Side-chain changes in a minibinder against a DUF2577 domain-containing protein

The target is a DUF2577 domain-containing protein from Bacillota, and the sequence used may be a single domain of it. Its site combines an N-terminal helix, largely hydrophobic strands, and nearby helical and loop segments, with acidic residues among them.

Target sequence: MLEIIKQLALDAAEKGADFCVGTVTKAAPLTIRLEEGLELTEAFLVLTEDVLQAEETGSIQIEGGSWRAYRLKRSRALQAGEAVALLRADGGQQYLVLGRVRKEG

The starting design, an 88-residue minibinder with three helices: SSLYRQILELLIRTLKNSKKILRVHIANPKSPEKLKAAQKAFKMADTGEKALTVEAKKAETEAELYFLVKLATFIVIKVYKTIIFASN

Co-folded model of the target and the binder:
Amino acid sequence: MLEIIKQLALDAAEKGADFCVGTVTKAAPLTIRLEEGLELTEAFLVLTEDVLQAEETGSIQIEGGSWRAYRLKRSRALQAGEAVALLRADGGQQYLVLGRVRKEG
Amino acid sequence: SSLYRQILELLIRTLKNSKKILRVHIANPKSPEKLKAAQKAFKMADTGEKALTVEAKKAETEAELYFLVKLATFIVIKVYKTIIFASN
């Protein structure tokens, strides 16, 4: 128990991996500026499920009508001006884009 | 909610989604090495998700949240490095 906690604390205190906050400067191609000023292009970004565009398909019946197929395009694409949380990985060679945040809480 | 709580919730959600991705690599591994790595990462993600979910509800101070964010960050990065390895 205590040794596991010590190991996790050491790993958390080690090296290079950290969270950071950025602002989207361009949506396409995606560009994010970190608060320290570094601007990241798509080559440095790994998108997670929360920020990817998604499509949903299914069937719906409206007001007693026949069942109809639908395709819902859910745009979850990041927009310029949005604040996002990232994880710095791989010594700064990759950043995971976690999702949107609100700075003022 | 506070910034740290928002980040922690995103990290927990990322672990949940990572398990779904890892299940694919466990079911269809590209090599024995990648299977073993994916299984280990799945267990780490599952254990981390469950523990962090419980601790997030108990956390009352920004210092507690910050500590949990740092722990979750480490776990997520290890898991995602494994996903990249298993997918290649």

All structures and outcomes here are predictions, with no binding measurements behind them. Each variant changes the binder and is compared with the baseline, the best design up to that point.

1. Q: Which is predicted to bind more strongly, the L11Q/V69P/F74I variant or the starting design? A: The variant, by a wide margin, and it becomes the baseline. On binder helix 3, Phe74 lies against the target's charged Asp11, whereas Ile74 meets target Leu8, Ala9 and Ala12, plausibly a better match for a nonpolar side chain. Pro69 keeps valine's contact with target Phe19, while Gln11 on helix 1 largely gives up leucine's packing against target Leu87 and Leu98. No single change can be credited.

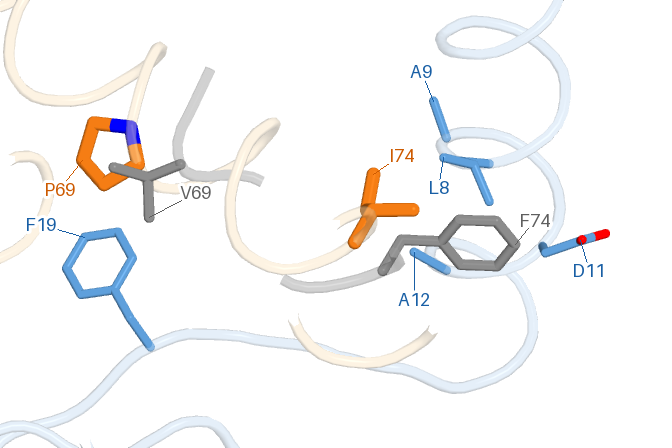
F74I and V69P near target Leu8, Ala9, Asp11, Ala12 and Phe19, with old side chains gray, new ones orange and target residues blue. Here and below, any dashes link polar atoms that lie close in one sampled model; the text counts only contacts that most of the models share.

2. Q: Is Q6Y deleterious to binding? A: No, it is predicted to be neutral, and the baseline stands. Gln6 on helix 1 rests on target Val101 and Arg102 and hydrogen-bonds to the latter's backbone. Tyrosine keeps the Val101 contact and bonds to the backbone of target Arg100 instead, so one hydrogen bond may compensate for the other.

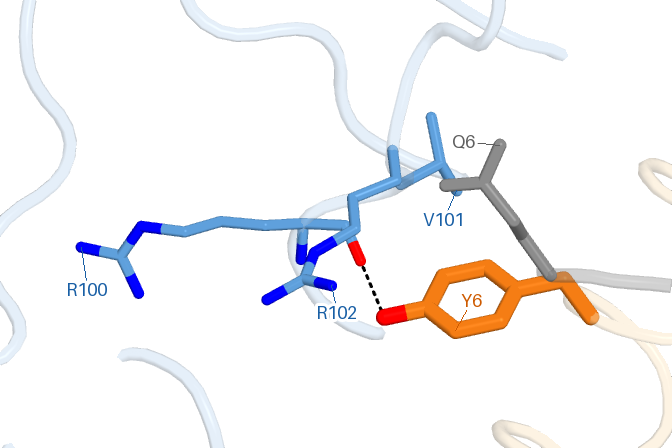
Q6Y beside target Arg100, Val101 and Arg102.

3. Q: Is I77L positive, negative or null for predicted affinity? A: Null, most likely, so Ile77 stays. Both side chains reach from helix 3 to target Leu87 and Ala89, and leucine also touches target Leu96. This hydrophobic patch seems to accept either branching pattern.

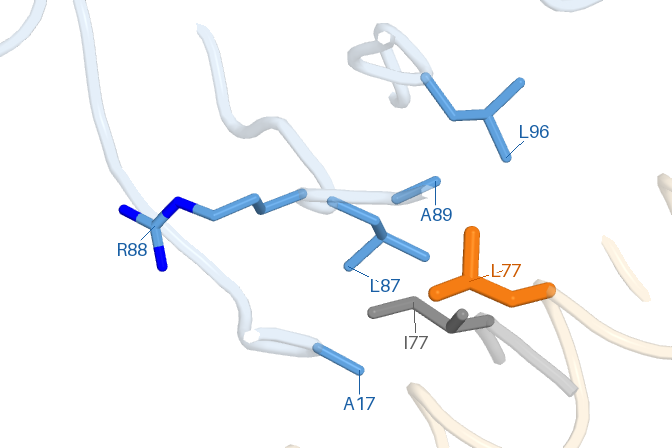
I77L with target Leu87, Ala89 and Leu96.

4. Q: Does T73E show enhanced affinity over the baseline? A: No, predicted affinity is greatly diminished, and Thr73 is kept. Either residue packs from helix 3 against target Ala17, Asp18 and Leu87. Glutamate adds a hydrogen bond to the backbone of target Phe19, but brings a negative charge close to Asp18, and the binder shifts. Repulsion probably outweighs the new bond.

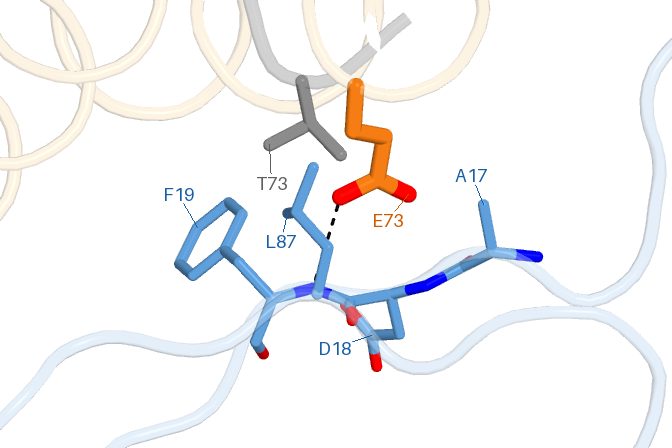
T73E among target Ala17, Asp18, Phe19 and Leu87.

5. Q: What consequence does Q11Y have for binding? A: Modelled binding becomes much weaker, so Gln11 remains. Glutamine only grazes target Leu87 and Leu98, while tyrosine packs against both. These contacts do not explain the loss, though the ring may be too bulky for this part of helix 1.

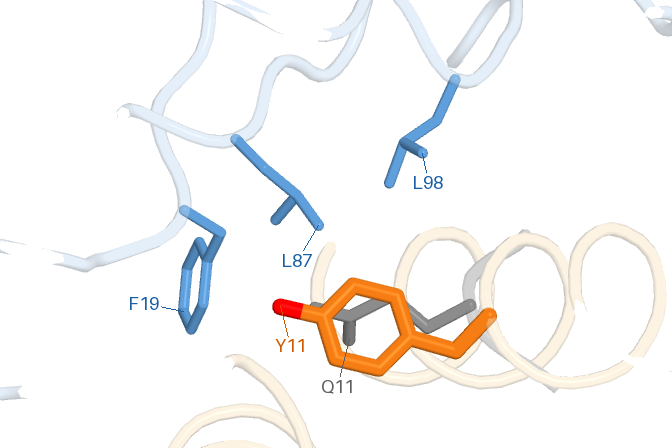
Q11Y near target Phe19, Leu87 and Leu98.

6. Q: Is the I77Q version a better binder than the baseline? A: No, it is predicted to be far poorer and is set aside. Gln77 still touches target Leu87 and hydrogen-bonds to the backbone of target Arg88, but loses isoleucine's contact with target Ala89. Since leucine is tolerated here, the likely cost is burying a polar amide in a hydrophobic patch.

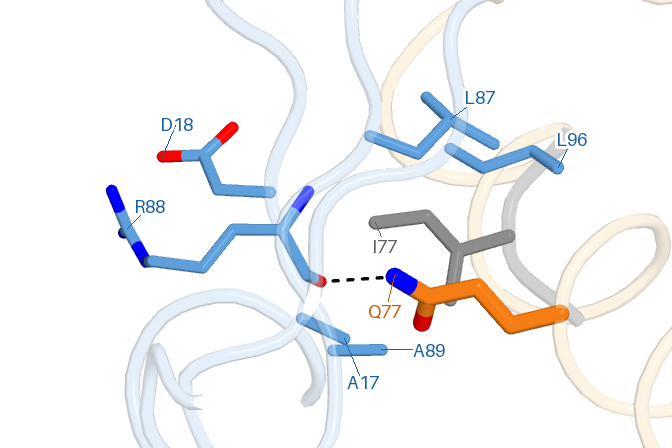
I77Q with target Leu87, Arg88 and Ala89.

7. Q: Rank Y80I against the baseline: which binds more strongly? A: The variant is predicted to be stronger and becomes the baseline. Tyr80 on helix 3 contacts target Val46, Thr48 and Leu96; in a shifted pose, Ile80 sits against Thr48, Val51, Leu52 and Leu96. Binder Ile83 and Ile84 now reach target Val51, while binder Arg13 loses its salt bridge to target Asp50. The smaller side chain may let the helix settle into hydrophobic packing that outweighs this loss.

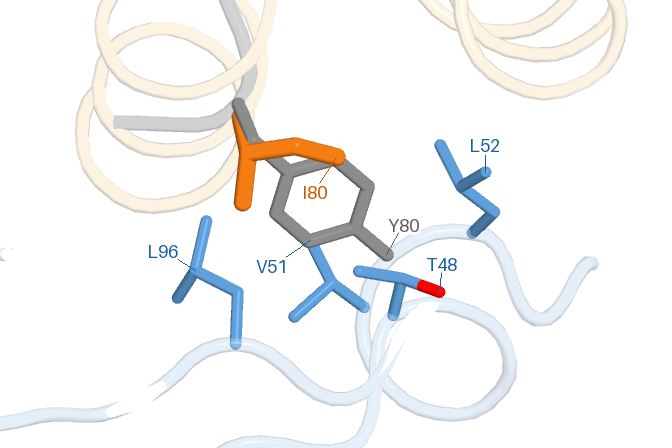
Y80I with target Thr48, Val51, Leu52 and Leu96, the old binder overlaid on the new pose.

8. Q: Is Q6V/R23H/I83F deleterious to binding? A: Yes, severely so in the prediction, and the baseline holds. Val6 keeps glutamine's contact with target Val101, but its side chain cannot hydrogen-bond to target Arg102. Phe83 on helix 3 adds target Leu52 to the Val51 contact, and neither arginine nor histidine at binder position 23 steadily touches the target. The pose moves, and binder Leu3, Ile7 and Leu10 each lose some packing. A loosened helix 1 may be responsible, but the changes cannot be separated.

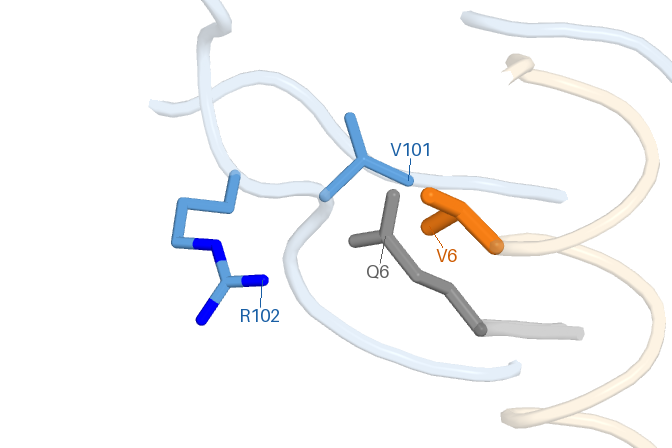
Q6V beside target Val101 and Arg102.

9. Q: How does L10F/K20W/I77S rate for predicted affinity: positive, negative or null? A: Strongly negative, most likely, so none is kept. On helix 1, Phe10 extends leucine's contacts with target Leu98 and Gly99 to Arg100 and Val101, while Trp20 loses lysine's contact with target Tyr70. Ser77 leaves target Leu87 and Ala89 for Glu14. Given I77Q, the polar serine is a reasonable suspect, although the other changes may contribute.

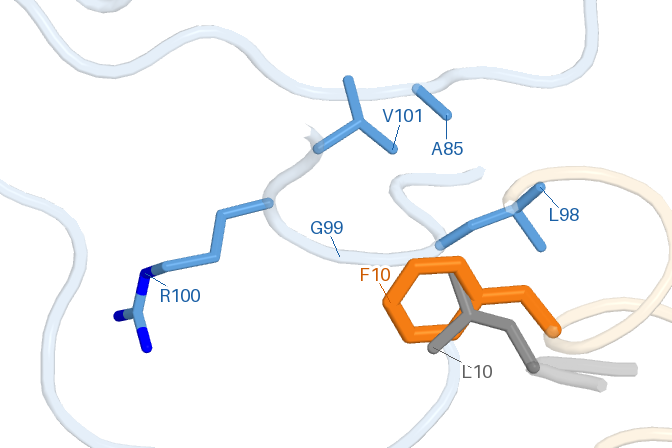
L10F along target Leu98, Gly99, Arg100 and Val101.

10. Q: Does F67I/P69V show enhanced affinity over the baseline? A: Yes, predicted affinity is enhanced, and both changes carry forward. Phe67 on helix 3 touches target Lys6; Ile67 has no lasting target contact, and binder Leu71 meets that lysine instead. Val69, the starting residue, packs against target Phe19 as proline does. Valine restores a backbone NH and may steady the helix, but neither change is tested alone.

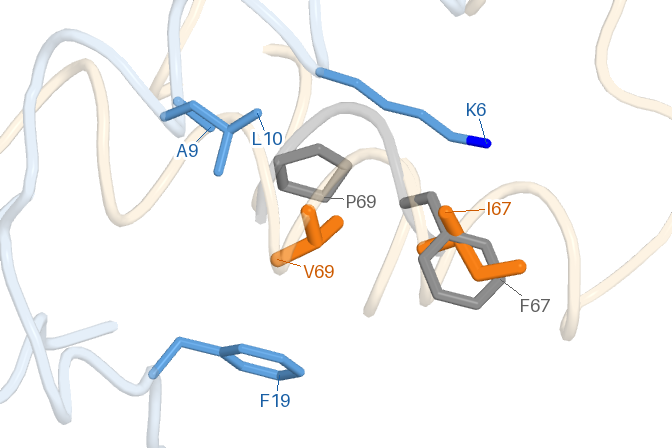
P69V and F67I with target Lys6, Ala9, Leu10 and Phe19.

11. Q: What does K20Y/N28Y do to binding? A: Computed binding becomes weaker, and the baseline stays. Tyr20 lies against target Tyr70 as lysine does. In a binder loop, Asn28 brushes target Gly58 and Ser59, whereas Tyr28 finds no steady partner. Binder Met44 and Thr47 on helix 2 also lose their contacts with the target's N-terminal helix, so the cost may be indirect.

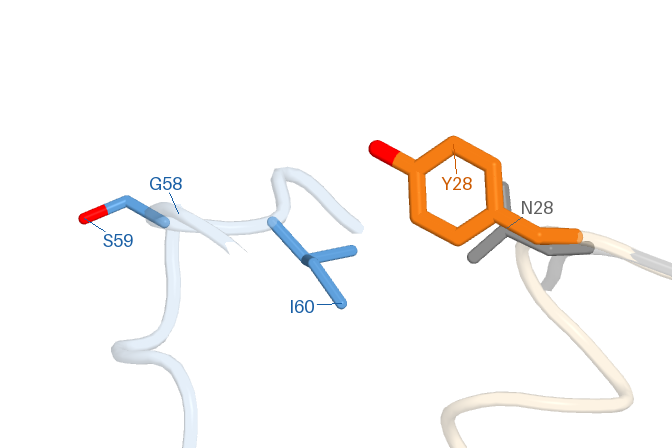
N28Y near target Gly58, Ser59 and Ile60.

12. Q: Which binds more strongly, I7Q/L52K/I74V or the baseline? A: The baseline is predicted to be far stronger and is retained. Its Ile7 packs against target Phe19 and Ala85, its Leu52 against target Ile5, and its Ile74 against target Ala9 and Glu14. The variant cannot be placed reliably on the target, so its contacts are unknown. Making hydrophobic residues polar or smaller on all three helices plausibly removes too much packing at once.

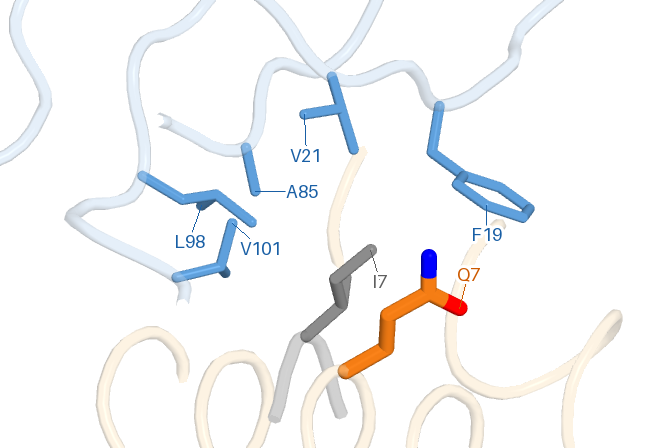
I7Q near target Phe19, Val21 and Ala85, the variant overlaid on the earlier design's pose.

13. Q: Is L3V deleterious to binding? A: No, its computed effect is neutral, and Leu3 stays. Leucine at the start of helix 1 rests on target Val21 and Val101, while the shorter valine only skims target Val21, Arg102 and Lys103. This packing at the helix end apparently contributes little.

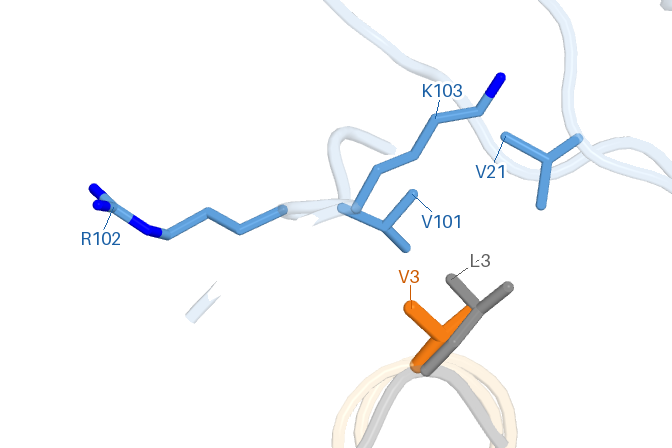
L3V with target Val21, Val101, Arg102 and Lys103.

14. Q: Is L3F/V76W positive, negative or null for predicted affinity? A: Most likely negative, and by a large margin, so the baseline is unchanged. Binder Leu3 contacts target Val21 and Val101, and Val76 on helix 3 contacts target Leu87. With both enlarged, no dependable binding arrangement emerges. Crowding by either aromatic ring is a possible cause.

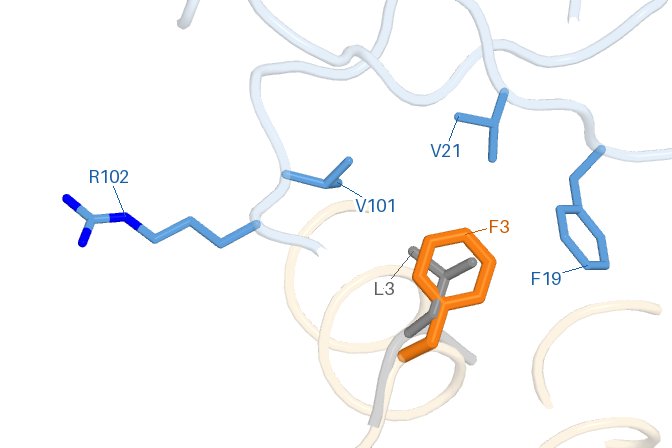
L3F with target Phe19, Val21, Val101 and Arg102.

15. Q: Does S1Y/Q6I/L10F enhance affinity over the baseline? A: No, expected affinity is diminished, and the variant is dropped. At the binder's N-terminus, Tyr1 loses serine's faint contact with target Arg102. Phe10 retains target Leu98 and Gly99 and adds Arg100. Ile6 still touches target Val101 but loses glutamine's packing and backbone hydrogen bond at Arg102. As with Q6V, the missing bond may matter, though neither variant isolates it.

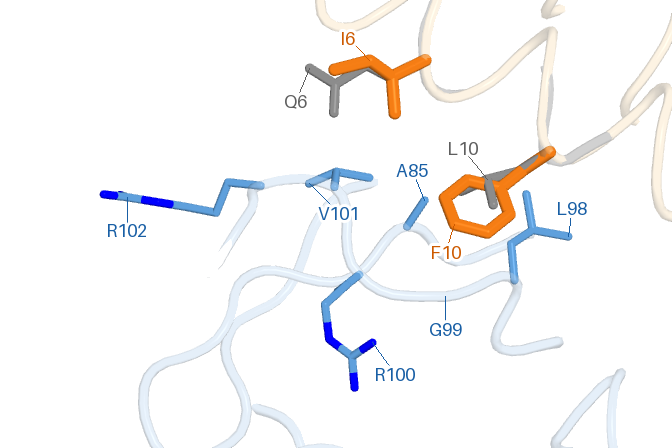
L10F and Q6I along target Leu98, Gly99, Arg100, Val101 and Arg102.

16. Q: What consequence does S18A/K70R have for binding? A: Essentially none is predicted, and the baseline stands. On helix 3, Arg70 preserves lysine's salt bridge with target Asp18 and its packing against target Phe19, suggesting that either positive side chain serves. On helix 1, Ser18 and Ala18 both make only glancing contact with target Leu52.

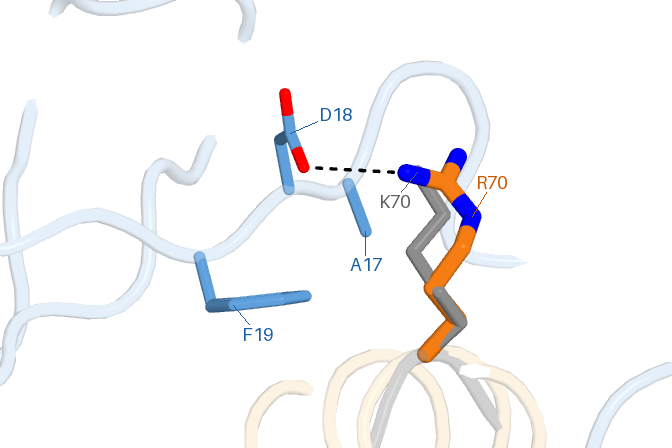
K70R beside target Ala17, Asp18 and Phe19.

17. Q: Is I80V a better binder than the baseline? A: No, they are predicted to be on par, and Ile80 is kept. Valine holds on to target Val51 and Leu96 but no longer reaches Thr48 or Leu52. A shorter branched side chain seems to supply enough hydrophobic contact here.

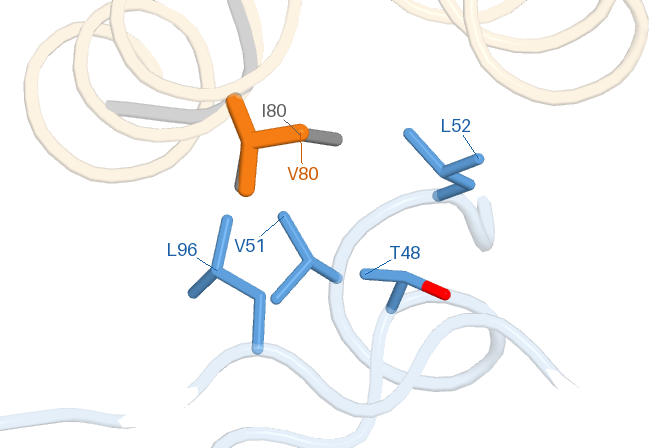
I80V with target Thr48, Val51, Leu52 and Leu96.

18. Q: How does L10M/I75S/I80A rank against the baseline? A: The baseline is predicted to bind much more strongly and is retained. Met10 keeps leucine's contacts with target Leu98 and Gly99. On helix 3, Ser75 loses isoleucine's packing against target Leu8 and Ala9, and Ala80 retains only target Leu96. The pose shifts, and binder Asn17 and Met44 lose contacts too. Reduced hydrophobic bulk on helix 3 is a plausible cause, though each change's share is unknown.

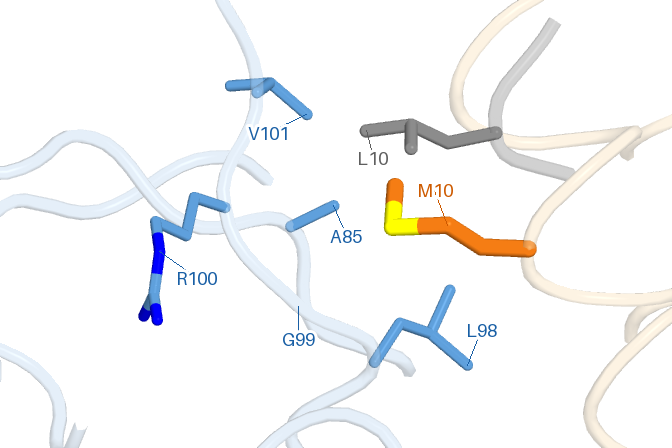
L10M near target Ala85, Leu98 and Gly99.

The best design overall is variant 10, predicted to bind far more strongly than the start. It carries L11Q, F67I, F74I and Y80I, with position 69 returned to valine.

Final sequence: SSLYRQILELQIRTLKNSKKILRVHIANPKSPEKLKAAQKAFKMADTGEKALTVEAKKAETEAELYILVKLATIIVIKVIKTIIFASN

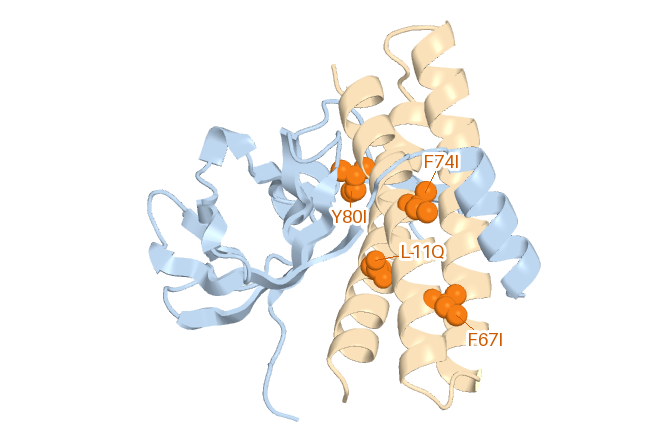
The final complex, with the target pale blue, the binder pale orange and side chains that differ from the start as orange spheres.

For this target, the predictions favor a binder whose helix 3 presents medium-sized aliphatic side chains. Binder Ile74 and Ile75 face the target's N-terminal helix, Val69 meets target Phe19, and Val76 meets target Leu87. The clearest evidence comes from single changes: binder position 77 accepts isoleucine or leucine, while position 80 prefers isoleucine to tyrosine and tolerates valine. Binder Ile7 and Leu10 on helix 1 and Leu52 on helix 2 extend the hydrophobic surface, although none is tested alone.

Around that core, the favored designs have a backbone-bonding side chain at binder position 6, glutamine or tyrosine, and a positive residue at 70 opposite target Asp18. Binder Lys81 similarly pairs with target Glu14 and Asp90. The predictions argue against a negative charge at binder position 73, a polar residue at 77 and tyrosine at 11. Less specifically, they disfavor aromatic rings at 3 and 76 together, or stripping several hydrophobic contacts at once.